A loop glutamate, pressed against two tyrosines and an arginine of the starting binder, marks this site on the target, a MIP18 family-like domain-containing protein from Actinomycetota. The binder has 65 residues and two helices.

Target: MSDQPVSVGKTKGFTLPRDVEVTVVPDGHRRVLTAGDRVTLQQALGANATVTTSDGAMARLSPADSVEFGFIDAALAPSANYSGPFSVDQVWEAATTVYDPEIPVDIVELGLVYRVDTEQLDSGGWRVEIDMSVTAPFCGMGDILRLDLRDAVAAIPDVESVEVNLVFDPPWDASRLSDVARLELGMM

Starting binder: MDILWELVRLLYTLMLRILVRMQEAGASLEEQERYWEAAYRLYRYVHRRVARYVGRLRRRRRRRR

Computed backbone of the complex, before any changes:
Amino acid sequence: MSDQPVSVGKTKGFTLPRDVEVTVVPDGHRRVLTAGDRVTLQQALGANATVTTSDGAMARLSPADSVEFGFIDAALAPSANYSGPFSVDQVWEAATTVYDPEIPVDIVELGLVYRVDTEQLDSGGWRVEIDMSVTAPFCGMGDILRLDLRDAVAAIPDVESVEVNLVFDPPWDASRLSDVARLELGMM
Amino acid sequence: MDILWELVRLLYTLMLRILVRMQEAGASLEEQERYWEAAYRLYRYVHRRVARYVGRLRRRRRRRR
């Protein structure tokens, strides 16, 4: 097993080669960054890179853009390869690639994914429906995570339709945190 | 610059820890929501101030020579 360190060039600016639609942290709004703008990598955990823009804002890139720009190496990506025919396990794996923008804990470890339903369509492709929640109501982070999860699941081969619902019943509480998440948050 | 964003992440983590302690102490959902709304407003304010500061630094770097 290789013990090579992973080097991330966080101090280097990157010039966008085209207009890019991003999600602004923490507001959750969609924004278009212009070709030629410079961004700086801030986080490359899971499937989404998070950058700071030339005007200082923090923004999340889609998985496809994150790989295209070289922020996430497809060969080294934590979500790795989806092999074989579609299965619900691939949806859960995709969900583990969705990290909170502020803390290094994925949404499955946070206990935010409440329900995953899958249905095979007449085309042979798949429809995926997910209920997810947030750690507290009225949090703009919910839309960021919802969109990231939708994008992550849409990238699974043969998935034709993805719906991610933000739900608040039952309310989230700390009993849903995994032991790993509790440790990462300093609650143990 | 990176240190400021680390402090913002720490603030968010602290906000979550406090919420969990309120849950453990039996705070009502209304109390939790009131707390979180206030804490999240502070977090958004701090986040915006850090973003403005970082943006000012980057504009000054562009103007040099």

Every structure and effect on binding here is a computed guess, not a measurement. Each design is compared with the parent sequence, the best so far, and its mutations carry forward only if it improves on that parent. Residues belong to the binder unless marked as the target's.

## Design 1

Problem: Describe the predicted binding consequence of asparagine in place of Leu19 and arginine in place of Gln23.

Solution: Decline, and a large one. In helix 1, Arg23 gains a salt bridge to target Asp173 but gives up glutamine's hydrogen bond to the target's Ala174 backbone. Asn19 loses slight contact with target Thr135 and Ala136. The charge pair apparently cannot compensate.

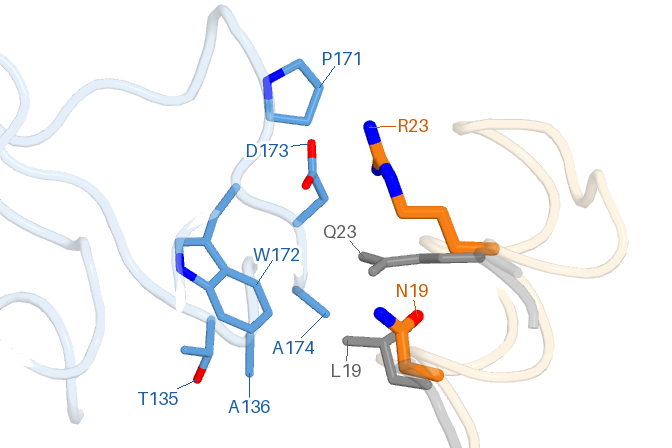
Arginine in place of Gln23 and asparagine in place of Leu19 near target Thr135, Asp173 and Ala174, with old side chains gray, new ones orange and target residues blue. Here and below, any dashes link polar atoms that lie close in one sampled model; the text goes by what most predictions agree on, which may be fewer bonds.

## Design 2

Problem: Explain whether valine in place of both Gln23 and His47 gains or loses predicted affinity.

Solution: It loses heavily. Gln23 bonds to the target's backbone in the parent, and His47 in helix 2 rests on target Val25, Pro26 and Met58. Valine may be too short for these roles, but the design cannot be placed reliably.

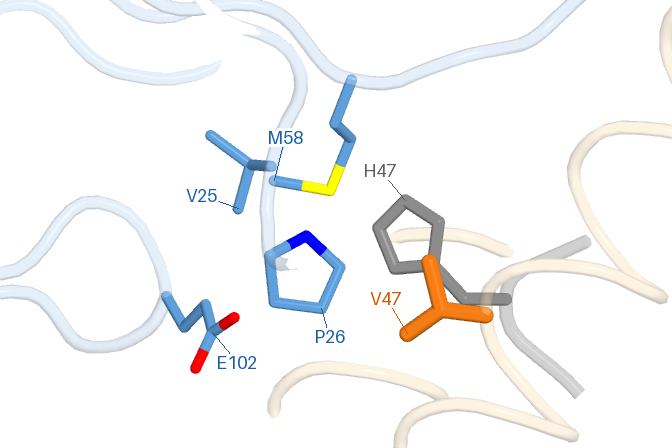
Valine in place of His47, with target Val25, Pro26 and Met58.

## Design 3

Problem: Might tyrosine in place of Val8 and Gly55, with tryptophan in place of Tyr40, be expected to impair binding?

Solution: Yes, poorer binding is expected. Trp40 lies against target Pro26, Cys139 and Met141 but lacks tyrosine's hydrogen bonds to the target's backbone at Pro26 and Gly140. Tyr8 only grazes the target, and Tyr55 meets target Ser54 while neighboring contacts lapse. The missing hydroxyl is one possible cause.

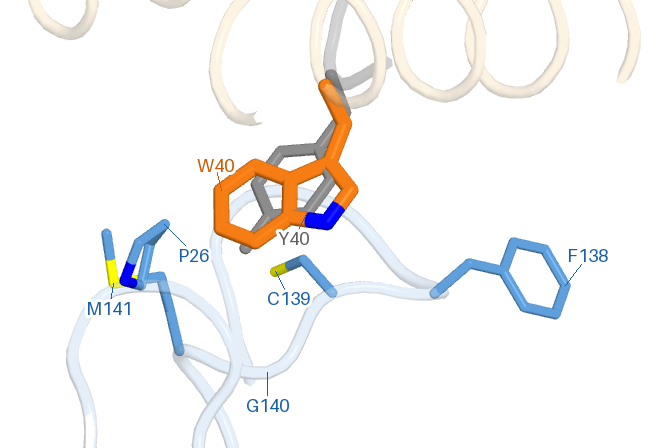
Tryptophan in place of Tyr40, with target Pro26, Cys139 and Gly140.

## Design 4

Problem: Predicted weaker or stronger: the binder with lysine in place of Arg9, tyrosine in place of Leu29 and serine in place of Glu37?

Solution: Neither, so the parent sequence stays. Lys9 still touches target Glu102 and adds a hydrogen bond to target Gln43. Tyr29 covers target Pro171 as leucine does, and Ser37 drops a marginal contact with target Phe138.

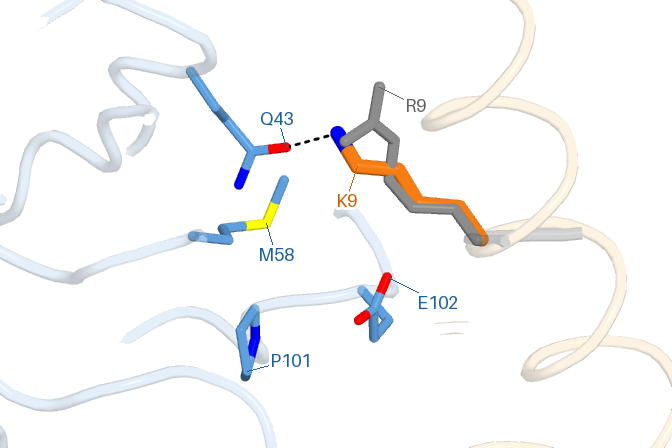
Lysine in place of Arg9, with target Gln43 and Glu102.

## Design 5

Problem: Say whether binding should be better or worse with histidine in place of Asp2, valine in place of Gln23, tryptophan in place of Tyr43 and threonine in place of Val54.

Solution: Far worse, by prediction. The mutations remove the Tyr43 hydroxyl, a likely partner for target Glu102, and the Gln23 amide that bonds to target Ala174. No dependable complex emerges, as in Design 2, which casts suspicion on the shared Val23.

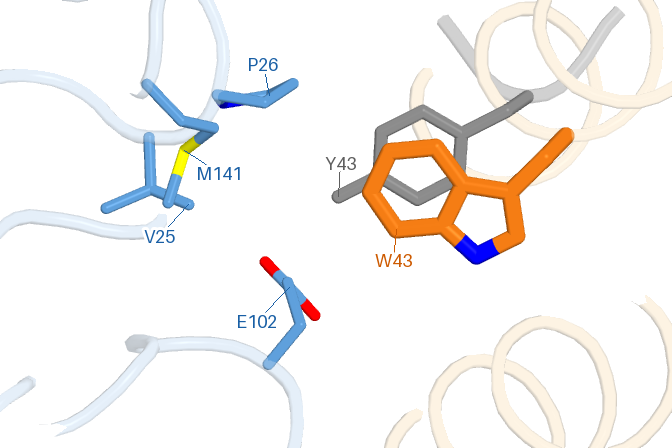
Tryptophan in place of Tyr43, with target Pro26, Glu102 and Met141.

## Design 6

Problem: Do histidine in place of Trp5, glutamine in place of Arg9, threonine in place of Gln32 and leucine in place of Arg58 weaken or strengthen the modelled association?

Solution: They strengthen it, and this becomes the parent sequence. Gln9 gains a hydrogen bond to target Gln43, the Asp2 backbone to target Gln42, and His47 to target Glu102. His5 keeps target Met58 but releases target Thr52. Leu58 sheds arginine's hydrogen bonds while staying on target Ser54, and Thr32 has no lasting contact. Smaller side chains may let the binder's N-terminus settle closer.

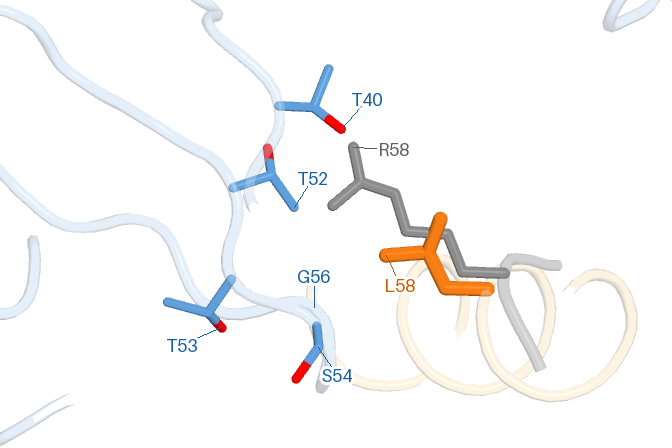
Leucine in place of Arg58, with target Thr40, Thr52 and Ser54.

## Design 7

Problem: What word describes the predicted effect of glutamate in place of Tyr12 and glutamine in place of Glu33?

Solution: Decline, a steep one. The Tyr12 ring spans target Glu102, Ile103 and Met141, whereas Glu12 reaches only the first, probably a poor neighbor for another acid. Gln33 also loses contact with target Pro137.

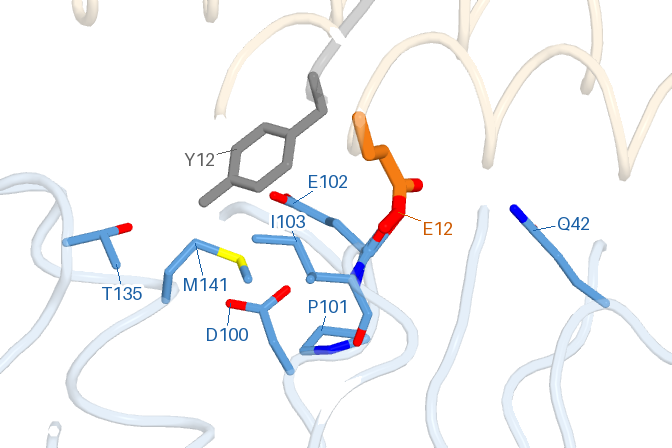
Glutamate in place of Tyr12, with target Glu102, Ile103 and Met141.

## Design 8

Problem: Is affinity gained or lost with phenylalanine in place of Leu16, tyrosine in place of Leu19 and arginine in place of Leu29?

Solution: Neither; predicted affinity is about conserved. Phe16 adds target Ile103 and Trp172 to its contacts, Tyr19 bonds to the target's Thr135 backbone, and Arg29 stays on target Pro171. Losses along helix 2, including the bond from Tyr40 to target Gly140, may cancel these gains.

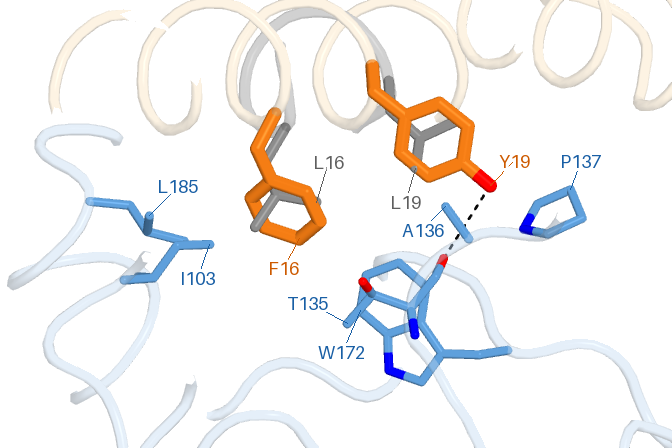
Phenylalanine in place of Leu16 and tyrosine in place of Leu19, with target Ile103, Thr135 and Trp172.

## Design 9

Problem: Might the design with valine in place of Thr13 and phenylalanine in place of Leu16 bind more poorly?

Solution: No; it is expected to bind better and becomes the parent sequence. Val13 firms up a faint contact with target Leu185. Phe16 keeps target Thr135 and Leu185 and adds target Ile103, Trp172 and Leu177. Both plausibly suit this largely nonpolar patch, though neither is tested alone.

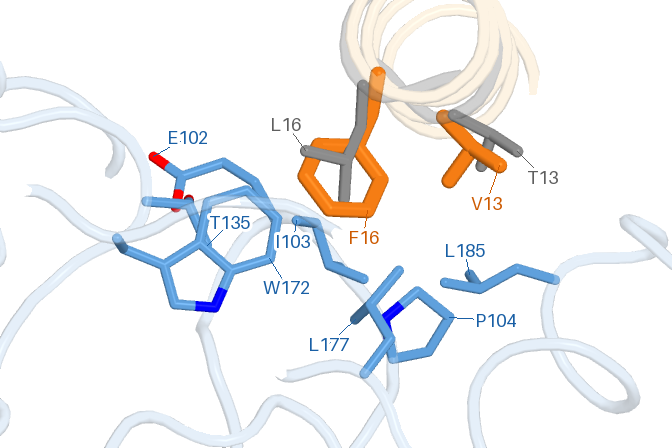
Phenylalanine in place of Leu16 and valine in place of Thr13, with target Ile103, Trp172 and Leu185.

## Design 10

Problem: Say whether predicted binding is better or worse with arginine in place of Tyr12, histidine in place of Arg21, phenylalanine in place of Gln23 and methionine in place of Tyr43.

Solution: Much worse. Arg12 forms a salt bridge with target Glu102 but leaves target Ile103. Phe23 preserves packing but cannot hydrogen-bond to target Ala174, and His21 and Met43 make no stable contact. Again a new charge pair seems insufficient against such losses.

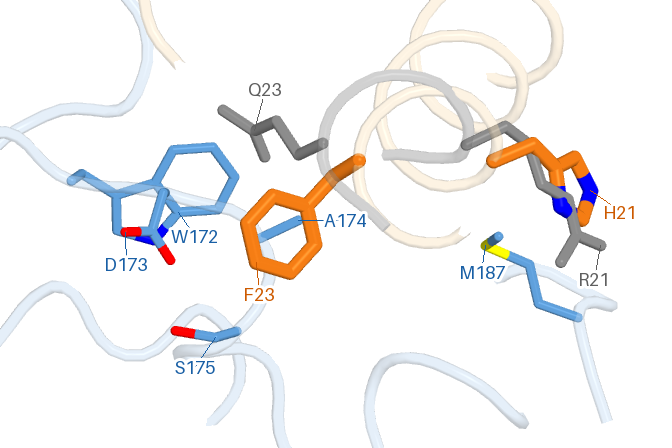
Phenylalanine in place of Gln23 and histidine in place of Arg21, with target Asp173, Ala174 and Met187.

## Design 11

Problem: Do glutamate in place of Gln9 and leucine in place of Glu37 weaken or strengthen the computed association?

Solution: They weaken it. Glu9 loses the hydrogen bond to target Gln43 and brings negative charge near target Glu102. Leu37 retains contact with target Phe138, so position 9 is the likelier cause.

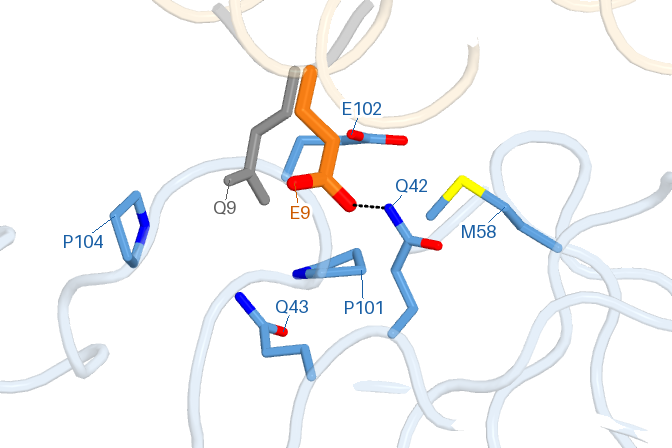
Glutamate in place of Gln9, with target Gln43 and Glu102.

## Design 12

Problem: Sum up the predicted consequence of alanine in place of Glu24 and leucine in place of Ala51.

Solution: A large decline. Ala24 forfeits the salt bridge to target Arg182. Ala51 skims the target around Gly56, yet the larger leucine finds no lasting contact there, perhaps for lack of room.

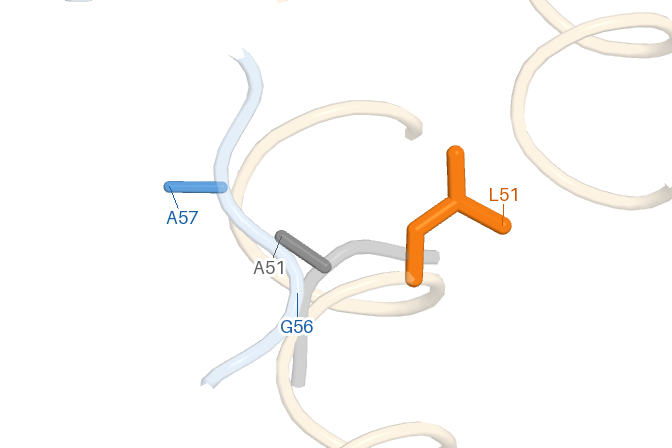
Leucine in place of Ala51, with target Gly56 and Ala57.

## Design 13

Problem: Explain whether the design with serine in place of Asp2 and Ala51, and lysine in place of Arg17, gains or loses affinity.

Solution: It gains predicted affinity and becomes the parent sequence. The small Ser51 adds a hydrogen bond to the target's Gly56 backbone, a plausible contributor. Ser2 preserves the backbone bond to target Gln42. Lys17 releases target Gly186 but still bonds to the target's Leu185 backbone and lies along target Met187.

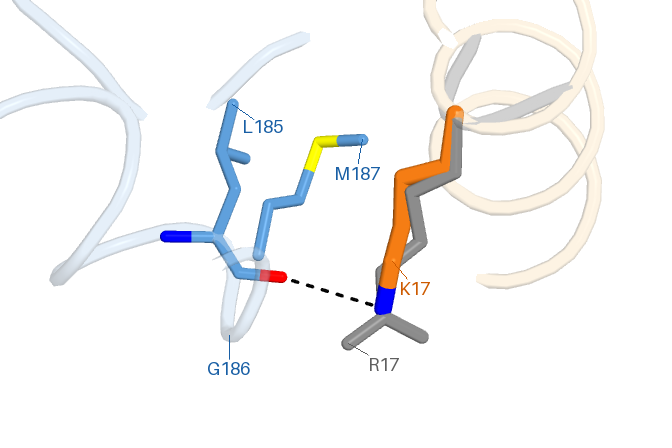
Lysine in place of Arg17, with target Leu185, Gly186 and Met187.

## Design 14

Problem: Might leucine in place of Met1, lysine in place of Leu29 and aspartate in place of Glu37 give poorer binding?

Solution: Yes, that is the prediction. At the N-terminus, Leu1 loses methionine's contacts with target Thr11 and Gln42. Lys29 and Asp37 only brush target Pro171 and Phe138, respectively, so packing thins at every mutated position.

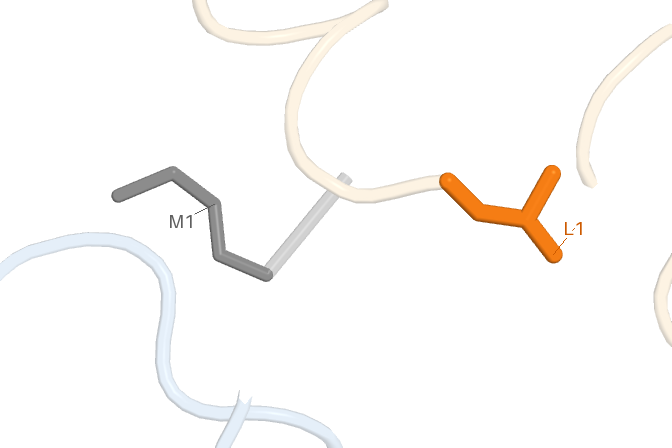
Leucine in place of Met1, with the old binder laid onto the new pose and no target residue near enough to draw.

## Design 15

Problem: Predicted weaker or stronger: the binder with leucine in place of Met1, tyrosine in place of Glu37 and lysine in place of Arg44?

Solution: Weaker. Leu1 again disengages, while Tyr37 stays on target Phe138. Lys44 keeps the salt bridge to target Asp27 but not arginine's packing against target Pro26. The repeated loss hints that Met1 contributes.

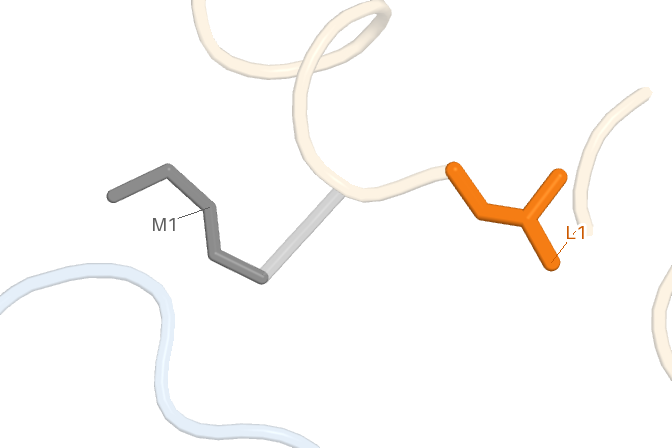
Leucine in place of Met1, with the old binder overlaid on the new pose and no target residue within drawing range.

## Design 16

Problem: Say whether glutamate in place of Tyr12 and methionine in place of Leu29 leave modelled binding better or worse.

Solution: Far worse. Met29 maintains contact with target Pro171, but Glu12 loses target Ile103 and sits beside the like charge of target Glu102. Together with Design 7, this suggests that an acid is poorly tolerated here.

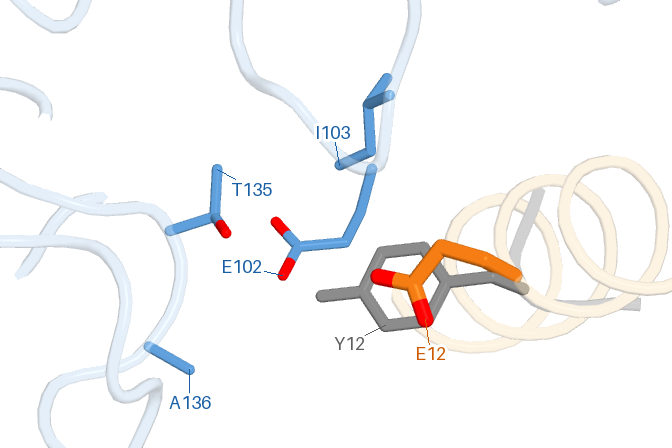
Glutamate in place of Tyr12, with target Glu102 and Ile103.

## Design 17

Problem: Do tyrosine in place of Phe16, phenylalanine in place of Lys17 and asparagine in place of Leu58 weaken or strengthen the predicted association?

Solution: They weaken it greatly. No trustworthy arrangement results, so new contacts cannot explain why. Tyr16 might push a hydroxyl into the nonpolar patch, and Phe17 cannot supply lysine's hydrogen bond to target Leu185.

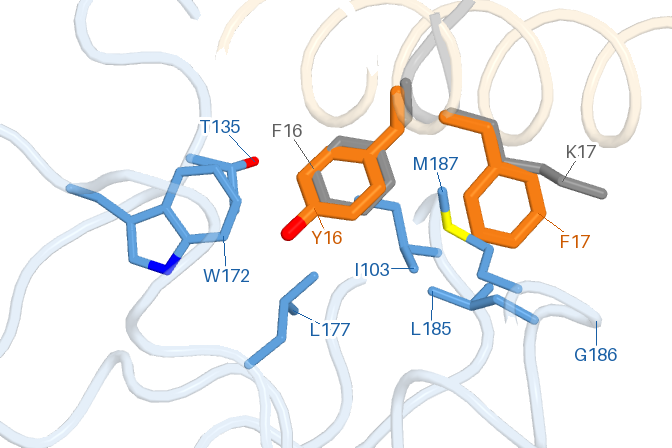
Tyrosine in place of Phe16 and phenylalanine in place of Lys17, laid onto the parent's pose beside target Trp172, Leu185 and Met187.

## Design 18

Problem: Describe the predicted effect of leucine in place of Lys17, lysine in place of Gln23 and threonine in place of Arg44.

Solution: Decline, by a wide margin. Leu17 still touches target Met187 and Lys23 shifts to target Trp172, but both lose hydrogen bonds to the target's backbone. Thr44 gives up the salt bridge to target Asp27. Any of these polar losses could matter.

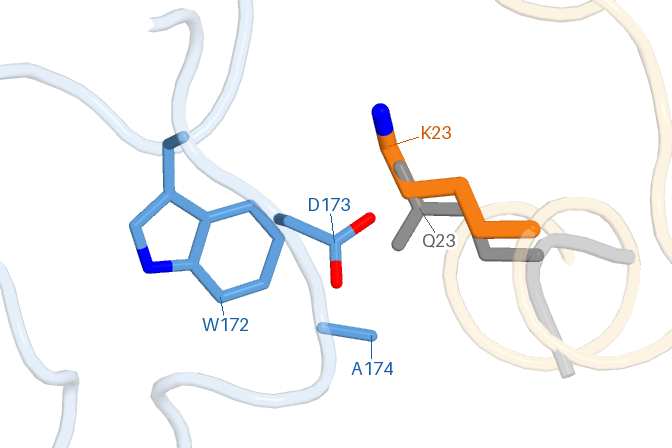
Lysine in place of Gln23, with target Trp172, Asp173 and Ala174.

## What the target wants

Design 13 is the best overall, combining the mutations of Designs 6, 9 and 13. It is predicted to bind far better than the start, with a confidently modelled interface.

Final binder: MSILHELVQLLYVLMFKILVRMQEAGASLEETERYWEAAYRLYRYVHRRVSRYVGRLLRRRRRRR

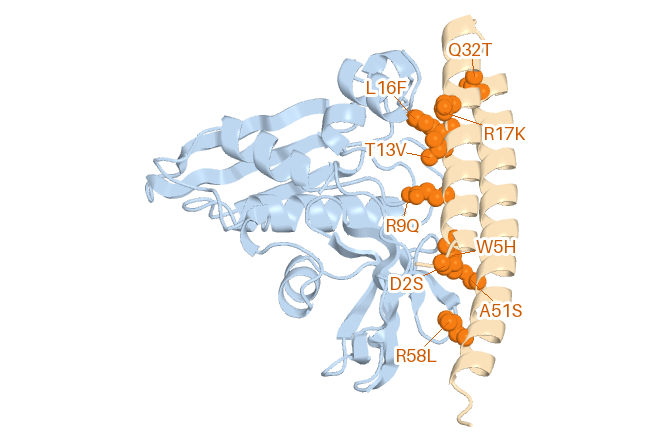
The final complex, with the target pale blue, the binder pale orange and side chains that differ from the start as orange spheres.

Because mutations come in groups, preferences at single positions are inferences. Along helix 1, the predictions favor Tyr12 against target Glu102 and Ile103, and nonpolar Val13 and Phe16 near target Leu185. Polar partners flank this core: neutral Gln9 for target Gln43, the donors Lys17 and Gln23 for the target's backbone, and acidic Glu24 for target Arg182. Met1 appears worth keeping.

Along helix 2, they favor rings at Trp36, Tyr40, Tyr43 and His47, basic Arg44 opposite target Asp27, and a small hydrogen-bonding residue at 51. Position 29 seems more permissive. They disfavor acids at 9 or 12, leucine at 51, and replacing Tyr12 or Gln23, even when the replacement brings a salt bridge.